The target is the manganese transport regulator from Eubacteriales.

Target sequence: MEKLTIAMQNYLETIYEIAVNNNDEHSGVRLSDIAAKLNVSKASVNNAISVLVNAGYVKSEKYQDVFLTENGIETAKLLTSRHEVIKKLFTDVLGVDDETANEDACAIEHVISREAIQKIKDFLDKHKN

Starting minibinder sequence: MSKIKIESEKDLEELIERVGKGFDEEEKERVKEVIRQLLERGVKVKLDVEEDEVVFTVNGYEQKMDAEDLLWMAETYKKTGNIEEVIEMHFPDQ

This is the structural model for those sequences.
């Protein structure tokens, strides 16, 4: 995984979420949709896209949608998977409210070990319902 | 000529009067607080009196923000308590 700041990882994950909601991870994503989802200015989004393009996670052409690269898709899937596993543990097992669990998952997903994520995932699979 | 440096509480009040007319009192205080934190961090802040926009200079790059942008930035600071996260989210390096 390339060394992105937490903020840039949140941008990448948001782009992935929007793409999947539009149809799939290969779908184009509009800058305005990114701005609205993250509550940042369009200028902030433009700057973040430049960082992600330079790091090889997205492609963007002038006057066109943003697209994830293969590396961008793989990285975003990893982040989204970690986020959802942590969030589900917090909401479904620990009873943490949705907003708090989402914020905590965002903070933890970047620092948690692969072993811990796998153990949480295994636990959740055994305790479905 | 058309841009006023924001350095003092008086400057910040004038900024809010021009750009923040639609803010309730909580919003005004949150926007003032995030701008105070940016000033303490060394960010240059100017008010564009002709456009009623705020110009931030971060790492040599200017970025203009309107009232809605200011509210969003204040929200980030409220959630995180961390001015570095505000800078990373709202002023990403190119």
């Amino acid at each position: 995984m390339e060394k992105l700041t937490i903020a840039m990882q949140n941008y990448l994950e948001t782009i992935y979420e929007i793409a999947v909601n539009n149809n799939d991870e290969h779908s184009g994503v509009r800058l305005s949709d990114i701005a609205a989802k993250l509550n940042v200015s369009k200028a902030s989004v433009n700057n973040a896209i430049s960082v992600l393009v330079n790091a090889g996670y997205v492609k963007s052409e002038k006057y066109q949608d943003v697209f994830l690269t293969e590396n961008g898709i793989e990285t975003a899937k990893l982040l989204t998977s970690r986020h959802e596993v942590i969030k589900k543990l917090f909401t479904d097992v620990l009873g943490v409210d949705d907003e708090t669990a989402n914020e905590d998952a965002c903070a933890i997903e970047h620092v948690i070990s692969r072993e811990a994520i796998q153990k949480i995932k295994d636990f959740l699979d055994k305790h479905k319902n | 000529m058309s841009k006023i440096k924001i350095e003092s509480e008086k400057d910040l009040e004038e900024l809010i009067e021009r750009v923040g007319k639609g803010f309730d009192e909580e919003e005004k205080e949150r926007v003032k607080e995030v701008i105070r934190q940016l000033l303490e961090r060394g960010v240059k802040v100017k008010l564009d009196v002709e456009e009623d926009e705020v110009v931030f200079t971060v790492n040599g790059y200017e970025q203009k923000m309107d009232a809605e942008d200011l509210l969003w930035m204040a929200e980030t600071y409220k959630k995180t308590g961390n001015i570095e996260e505000v800078i990373e989210m709202h002023f990403p390096d190119q």

All structures and binding outcomes here are computational predictions, and none comes from an assay.

The first mutant changes the binder's aspartate 69 to asparagine, glutamate 88 to aspartate and proline 92 to aspartate, and predicted binding is impaired. In the starting sequence, our working design for now, the loop residue Pro92 nestles against the target's Met8, Ser44, Asn47 and Ala48. Binder Asp69 rests on target Ser41, while binder Glu88 only grazes the surface. The mutant has no reliable bound model. Putting a charge in place of the proline ring is a plausible cause, though the substitutions cannot be separated.

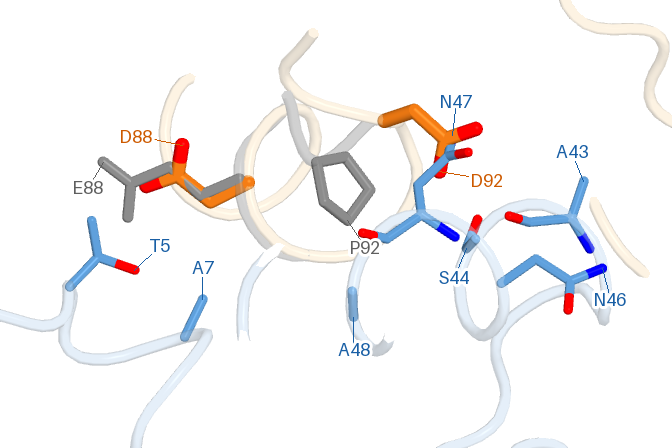
Proline 92 to aspartate and glutamate 88 to aspartate are overlaid on the earlier pose, with old side chains gray, new ones orange and target residues, including Ala7, Ser44 and Asn47, blue. These views use one predicted model apiece and draw its polar contacts as dashes; the text follows the consensus of the predictions, so the two can differ.

In the mutant with valine 55 to isoleucine, tryptophan 72 to lysine and glutamate 88 to lysine, predicted recognition of the target is poorer than in the working design. Trp72, on the binder's third helix, lies against target Asn39, Val40 and Ser41, whereas binder Val55 makes no lasting contact. The mutant cannot be placed with confidence, so the contacts do not identify which change is responsible.

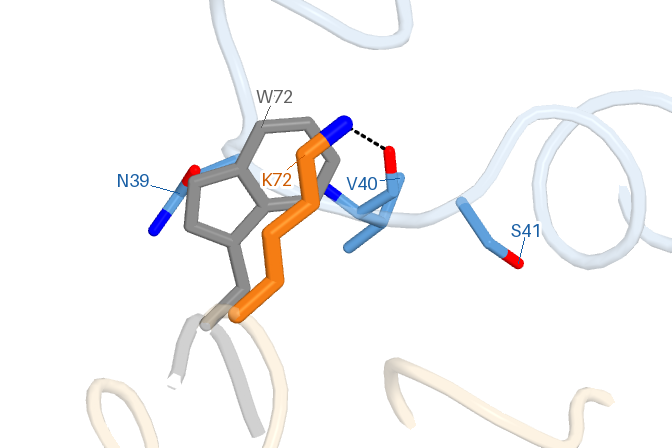
Tryptophan 72 to lysine is shown beside target Asn39, Val40 and Ser41.

Next come glutamine 63 to tyrosine, proline 92 to asparagine and glutamine 94 to asparagine, which are expected to bind more loosely than the working design. From the binder's fourth strand, Gln63 hydrogen bonds to target Ser41, Ser44 and Asn47, and binder Gln94 also bonds to that asparagine. No convincing complex emerges, perhaps because these polar links and the proline's packing are disturbed together.

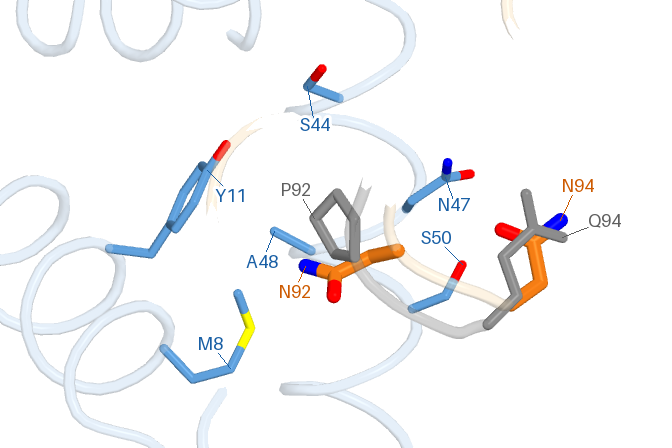
Proline 92 to asparagine and glutamine 94 to asparagine are overlaid on the earlier pose near target Met8, Ser44, Asn47 and Ala48.

As for aspartate 93 to tryptophan, predicted binding suffers. Asp93 sits in the binder's terminal loop and only brushes target Asn47 and Val51. A bulky indole ring may be hard to accommodate there, but no dependable structure is available to confirm it.

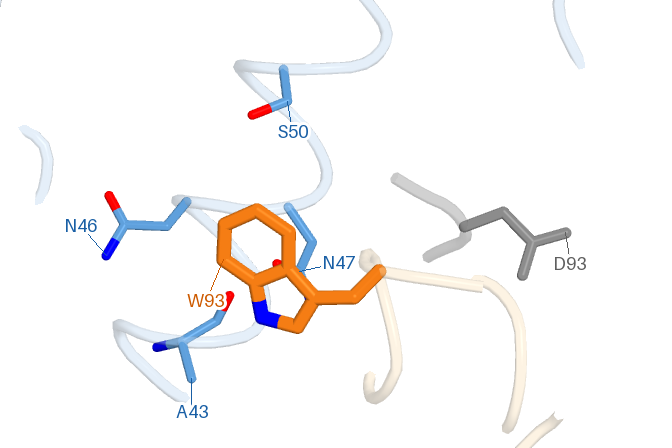
Aspartate 93 to tryptophan is overlaid on the earlier pose near target Asn46, Asn47 and Ser50.

With glutamine 63 to threonine, histidine 90 to glutamine and phenylalanine 91 to glutamate applied, binding is expected to be reduced. His90, on the binder's fourth helix, leans on target Val40 and makes a backbone hydrogen bond to target Ser44. Its neighbor Phe91 has no regular contact with the target. The mutant's placement is uncertain, and any of the three changes could contribute.

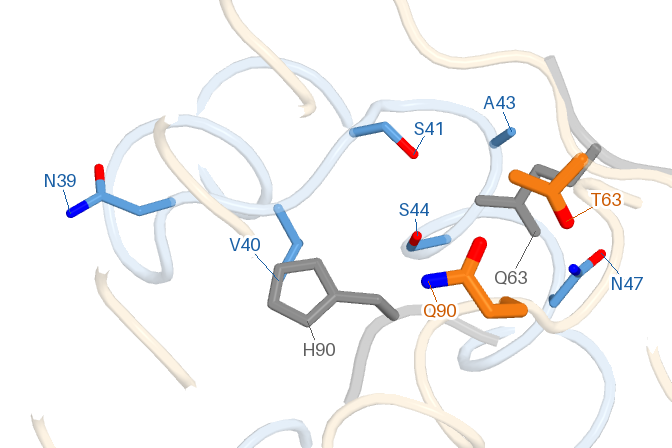
Glutamine 63 to threonine and histidine 90 to glutamine are overlaid on the earlier pose near target Val40, Ser41, Ser44 and Asn47.

Modelled binding under lysine 79 to glutamine, methionine 89 to glutamate and aspartate 93 to glutamate is impaired. Of these binder residues, Met89 is the most involved, lying against target Ala7 and Tyr11 with a backbone hydrogen bond to the tyrosine. A carboxylate would probably suit that largely nonpolar patch poorly, although the substitution is not isolated and the mutant yields no trustworthy pose.

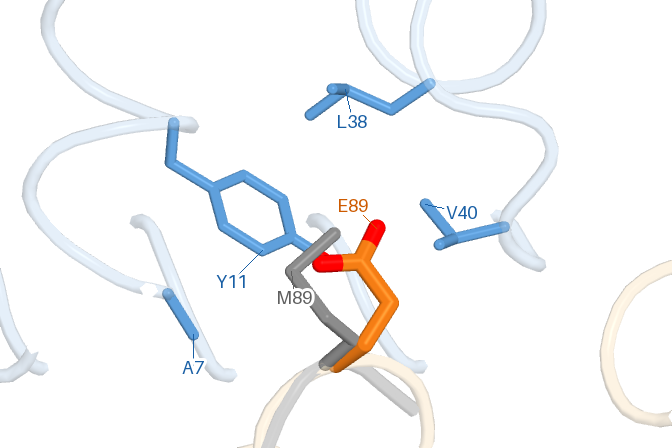
Methionine 89 to glutamate is overlaid on the earlier pose near target Ala7, Tyr11, Leu38 and Val40.

In the aspartate 69 to threonine mutant, predicted recognition is about equal to that of the working design, which stays unchanged. The aspartate on the binder's third helix rests against target Ser41, while threonine hardly reaches it. Neither that contact nor the negative charge seems to matter much.

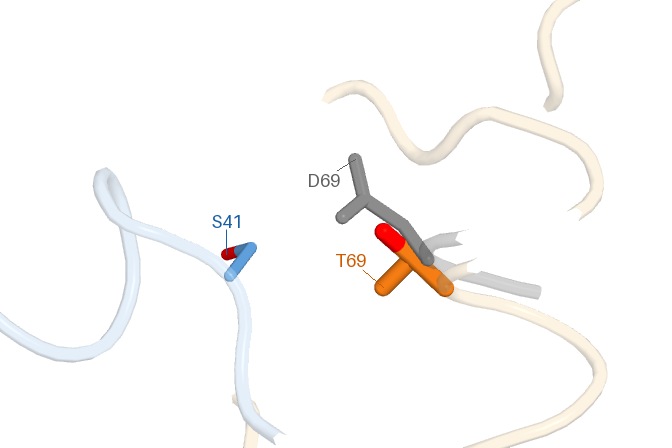
Aspartate 69 to threonine is shown beside target Ser41.

Changing histidine 90 to phenylalanine gives a complex predicted to be looser than the working design's. A more hydrophobic ring might seem a good partner for target Val40, yet the mutant finds no well-defined position. Histidine's smaller size or polar nitrogens may fit better where that valine lies among serines.

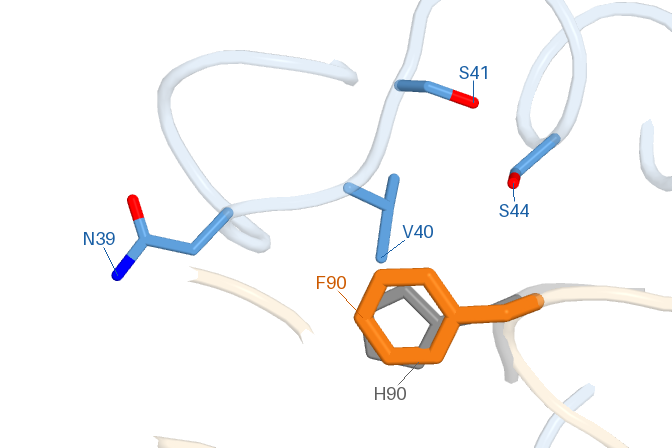
Histidine 90 to phenylalanine is overlaid on the earlier pose near target Val40, Ser41 and Ser44.

With phenylalanine 91 to leucine, computed binding suffers. Target contacts do not explain this, since binder Phe91 makes no consistent ones and the mutant's pose is unresolved. The ring may help shape the binder between His90 and Pro92, both of which do touch the target.

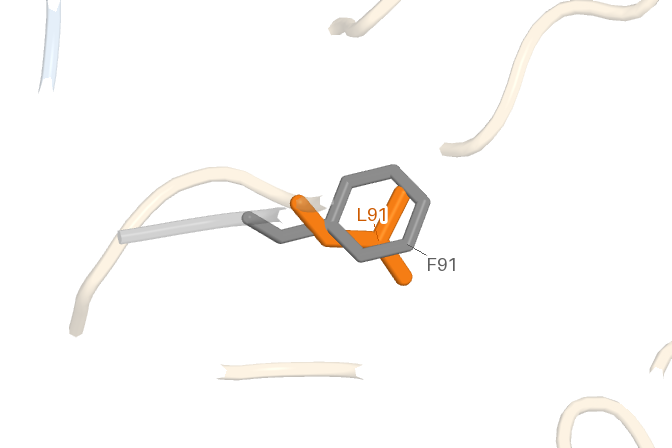
Phenylalanine 91 to leucine is overlaid on the earlier pose, with no target residue close enough to draw.

Once tryptophan 72 to leucine, glutamate 88 to isoleucine and glutamine 94 to leucine are applied, expected binding is reduced. Leucine cannot reproduce the side-chain hydrogen bond from binder Gln94 to target Asn47, and it presents a different shape to the target loop around Val40 than tryptophan does. Without a credible bound model, the cost cannot be assigned to one position.

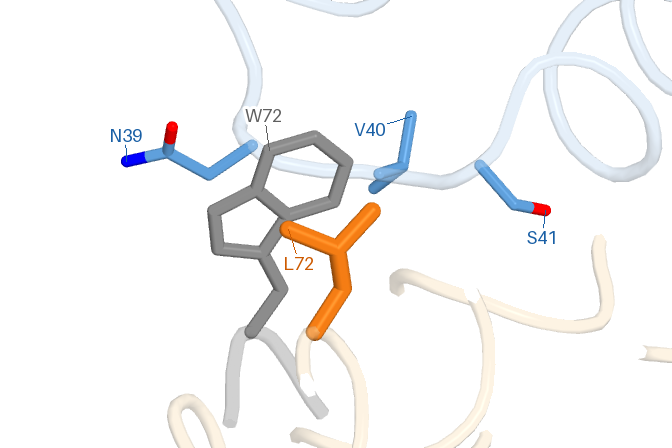
Tryptophan 72 to leucine is shown beside target Asn39, Val40 and Ser41.

Under tryptophan 72 to lysine alone, predicted binding is greatly improved. Lysine keeps the packing against target Asn39 and Val40, gives up Ser41, and adds a hydrogen bond to the Val40 backbone. Its flexible carbon chain and terminal amine seem well matched to a loop that offers both a packing surface and an accessible backbone carbonyl.

This mutant becomes the working design. The same lysine fared poorly alongside valine 55 to isoleucine and glutamate 88 to lysine, which suggests that one or both of those substitutions masked its benefit.

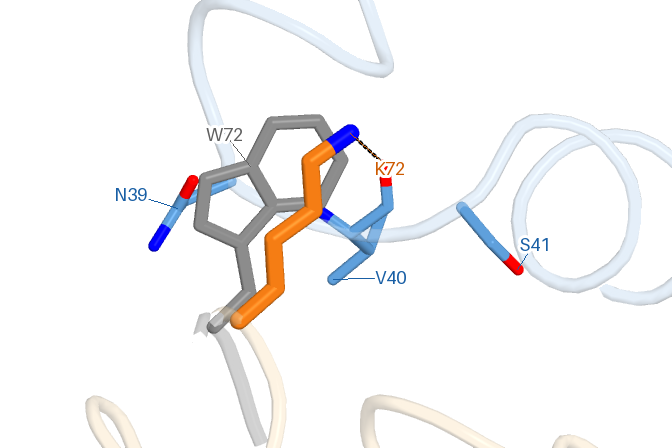
Tryptophan 72 to lysine is shown with target Asn39, Val40 and Ser41.

In the glutamine 63 to aspartate mutant, modelled recognition is poorer than in the new working design. There, binder Gln63 touches target Ala43 and hydrogen bonds to Ser44 and Asn47. Aspartate keeps only a glancing contact with Asn47. It is probably too short to span the gap, and its charge may be unwelcome beside the alanine.

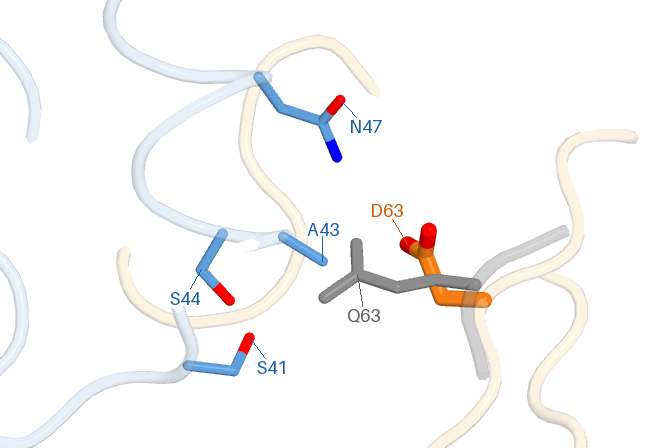
Glutamine 63 to aspartate is shown near target Ala43, Ser44 and Asn47.

Together, leucine 15 to phenylalanine, valine 58 to isoleucine and aspartate 93 to glycine are predicted to be roughly indistinguishable from the working design, and are not kept. The first two positions have no steady target contact before or after, and glycine skims target Val51 much as aspartate does. Binder Gln94 loses its hydrogen bond and packing with target Asn47, hinting that these are dispensable.

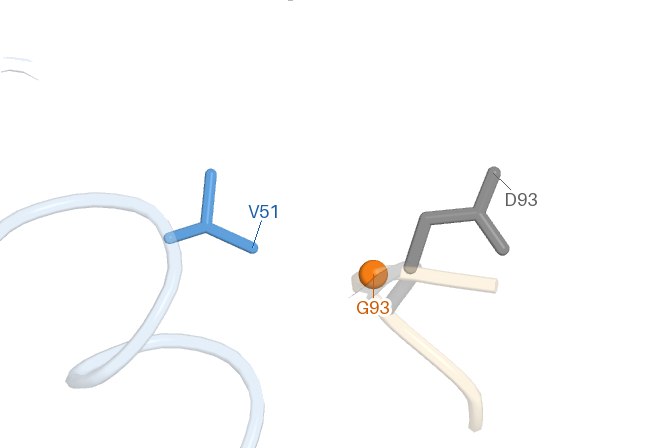
Aspartate 93 to glycine is shown near target Val51.

As for isoleucine 35 to valine, leucine 71 to arginine and valine 86 to threonine, computed binding is essentially unaffected, and the working design stands. None of these helical positions engages the target in either form. Elsewhere, binder Glu88 gains packing against target Thr5 while binder Gln94 loses its packing against target Asn47, with no apparent net effect.

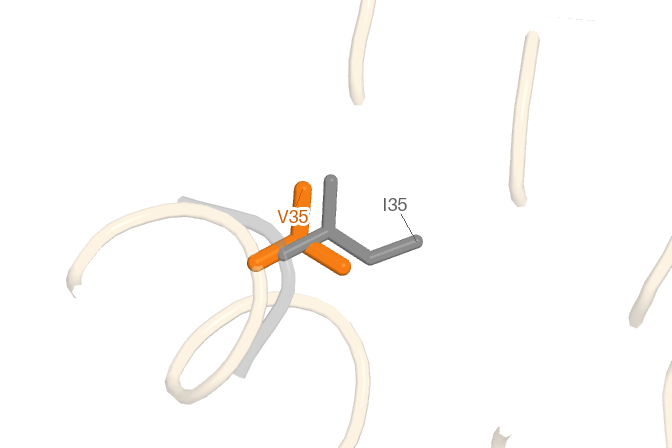
Isoleucine 35 to valine is shown with no target residue close enough to draw.

With isoleucine 4 to valine, glutamine 63 to valine and histidine 90 to phenylalanine applied, predicted binding is sharply reduced, and no reliable complex is found. Ile4, on the binder's first strand, has no stable target contact, while valine at 63 cannot make glutamine's hydrogen bonds. Phenylalanine at 90 was unfavorable alone, so it is a likely contributor, though the other changes may add to the loss.

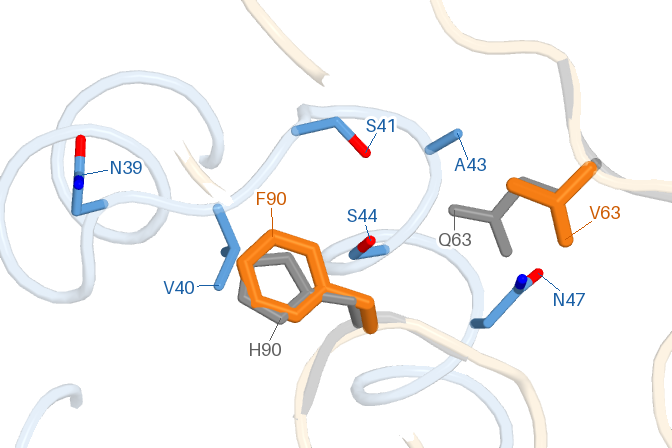
Glutamine 63 to valine and histidine 90 to phenylalanine are overlaid on the earlier pose near target Val40, Ala43, Ser44 and Asn47.

Binding under methionine 89 to phenylalanine is predicted to be preserved. The ring retains the contacts with target Ala7 and Tyr11, including the backbone hydrogen bond, and trades Leu38 for Asn10. This patch appears to accept either large hydrophobic side chain. With no clear gain, methionine stays.

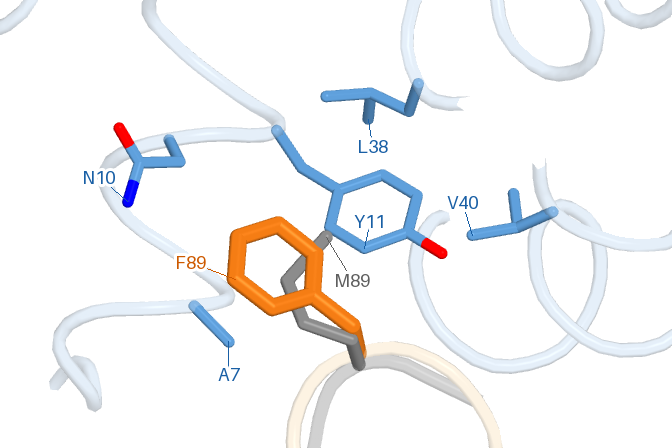
Methionine 89 to phenylalanine is shown among target Ala7, Asn10, Tyr11 and Leu38.

In the mutant with glutamine 63 to methionine, glutamate 85 to tyrosine and glutamine 94 to arginine, predicted recognition is improved over the working design, and all three are carried forward. Glu85, on the binder's fourth helix, had no persistent target contact, but tyrosine reaches target Ile6 and Ala7 and hydrogen bonds to Asn10. Binder Met63 and Arg94 still rest against target Ala43 and Asn47 respectively, without the glutamines' hydrogen bonds. Binder Glu88 also settles onto target Thr5, while binder Asp69 loses its packing on target Ser41.

The tyrosine is an appealing explanation, with a ring for the nonpolar surface and a hydroxyl for the nearby amide. No mutant isolates it, however, so the gain belongs to the combination.

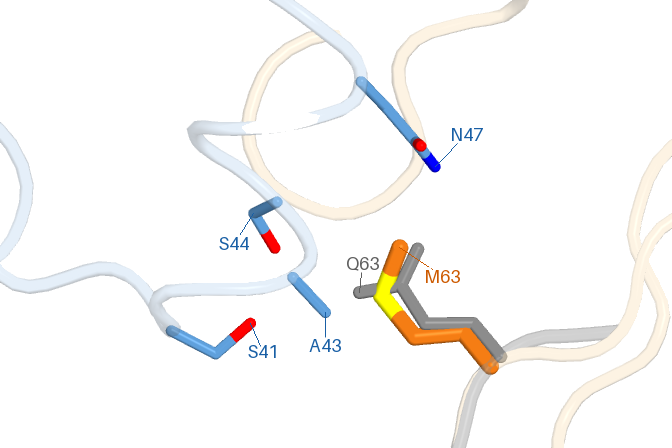
Glutamine 63 to methionine is shown near target Ser41, Ala43, Ser44 and Asn47.

The best design overall combines tryptophan 72 to lysine with glutamine 63 to methionine, glutamate 85 to tyrosine and glutamine 94 to arginine. It is predicted to bind far better than the start, and its interface is modelled with confidence.

Final sequence: MSKIKIESEKDLEELIERVGKGFDEEEKERVKEVIRQLLERGVKVKLDVEEDEVVFTVNGYEMKMDAEDLLKMAETYKKTGNIEYVIEMHFPDR

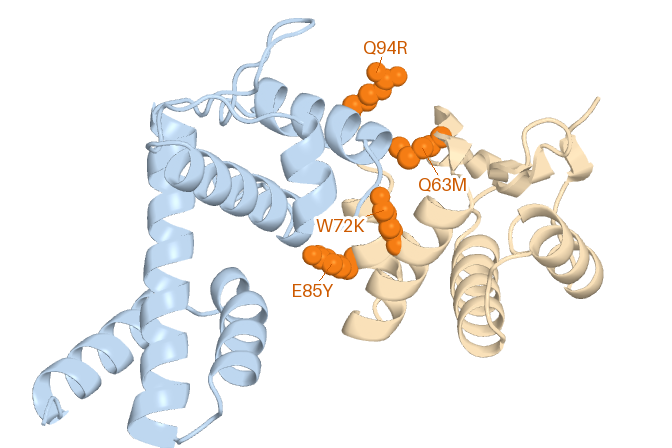
The whole final complex is shown with the target pale blue, the binder pale orange and the side chains that differ from the start as orange spheres.

The predictions favor a binder whose fourth helix and following loop cover the target's helical surfaces around Ala7, Tyr11, Ser44 and Asn47. That means a large hydrophobic residue at binder position 89, either methionine or phenylalanine, followed by His90, Phe91 as a probable internal support, and Pro92, although the proline was changed only in combinations. At binder position 72, lysine is strongly favored over tryptophan against target Asn39 and Val40. Its packing persists in the final model, though its backbone hydrogen bond does not. Binder Tyr85, Met63 and Arg94 are favored as a set, and position 63 seems to suit a long, uncharged side chain that reaches target Ala43.

On the binder, the predictions disfavor aspartate at 63, phenylalanine at 90, leucine at 91 and tryptophan at 93. With less certainty, because they appeared only alongside other substitutions, acidic residues at 89 or 92 and lysine at 88 are also worth avoiding.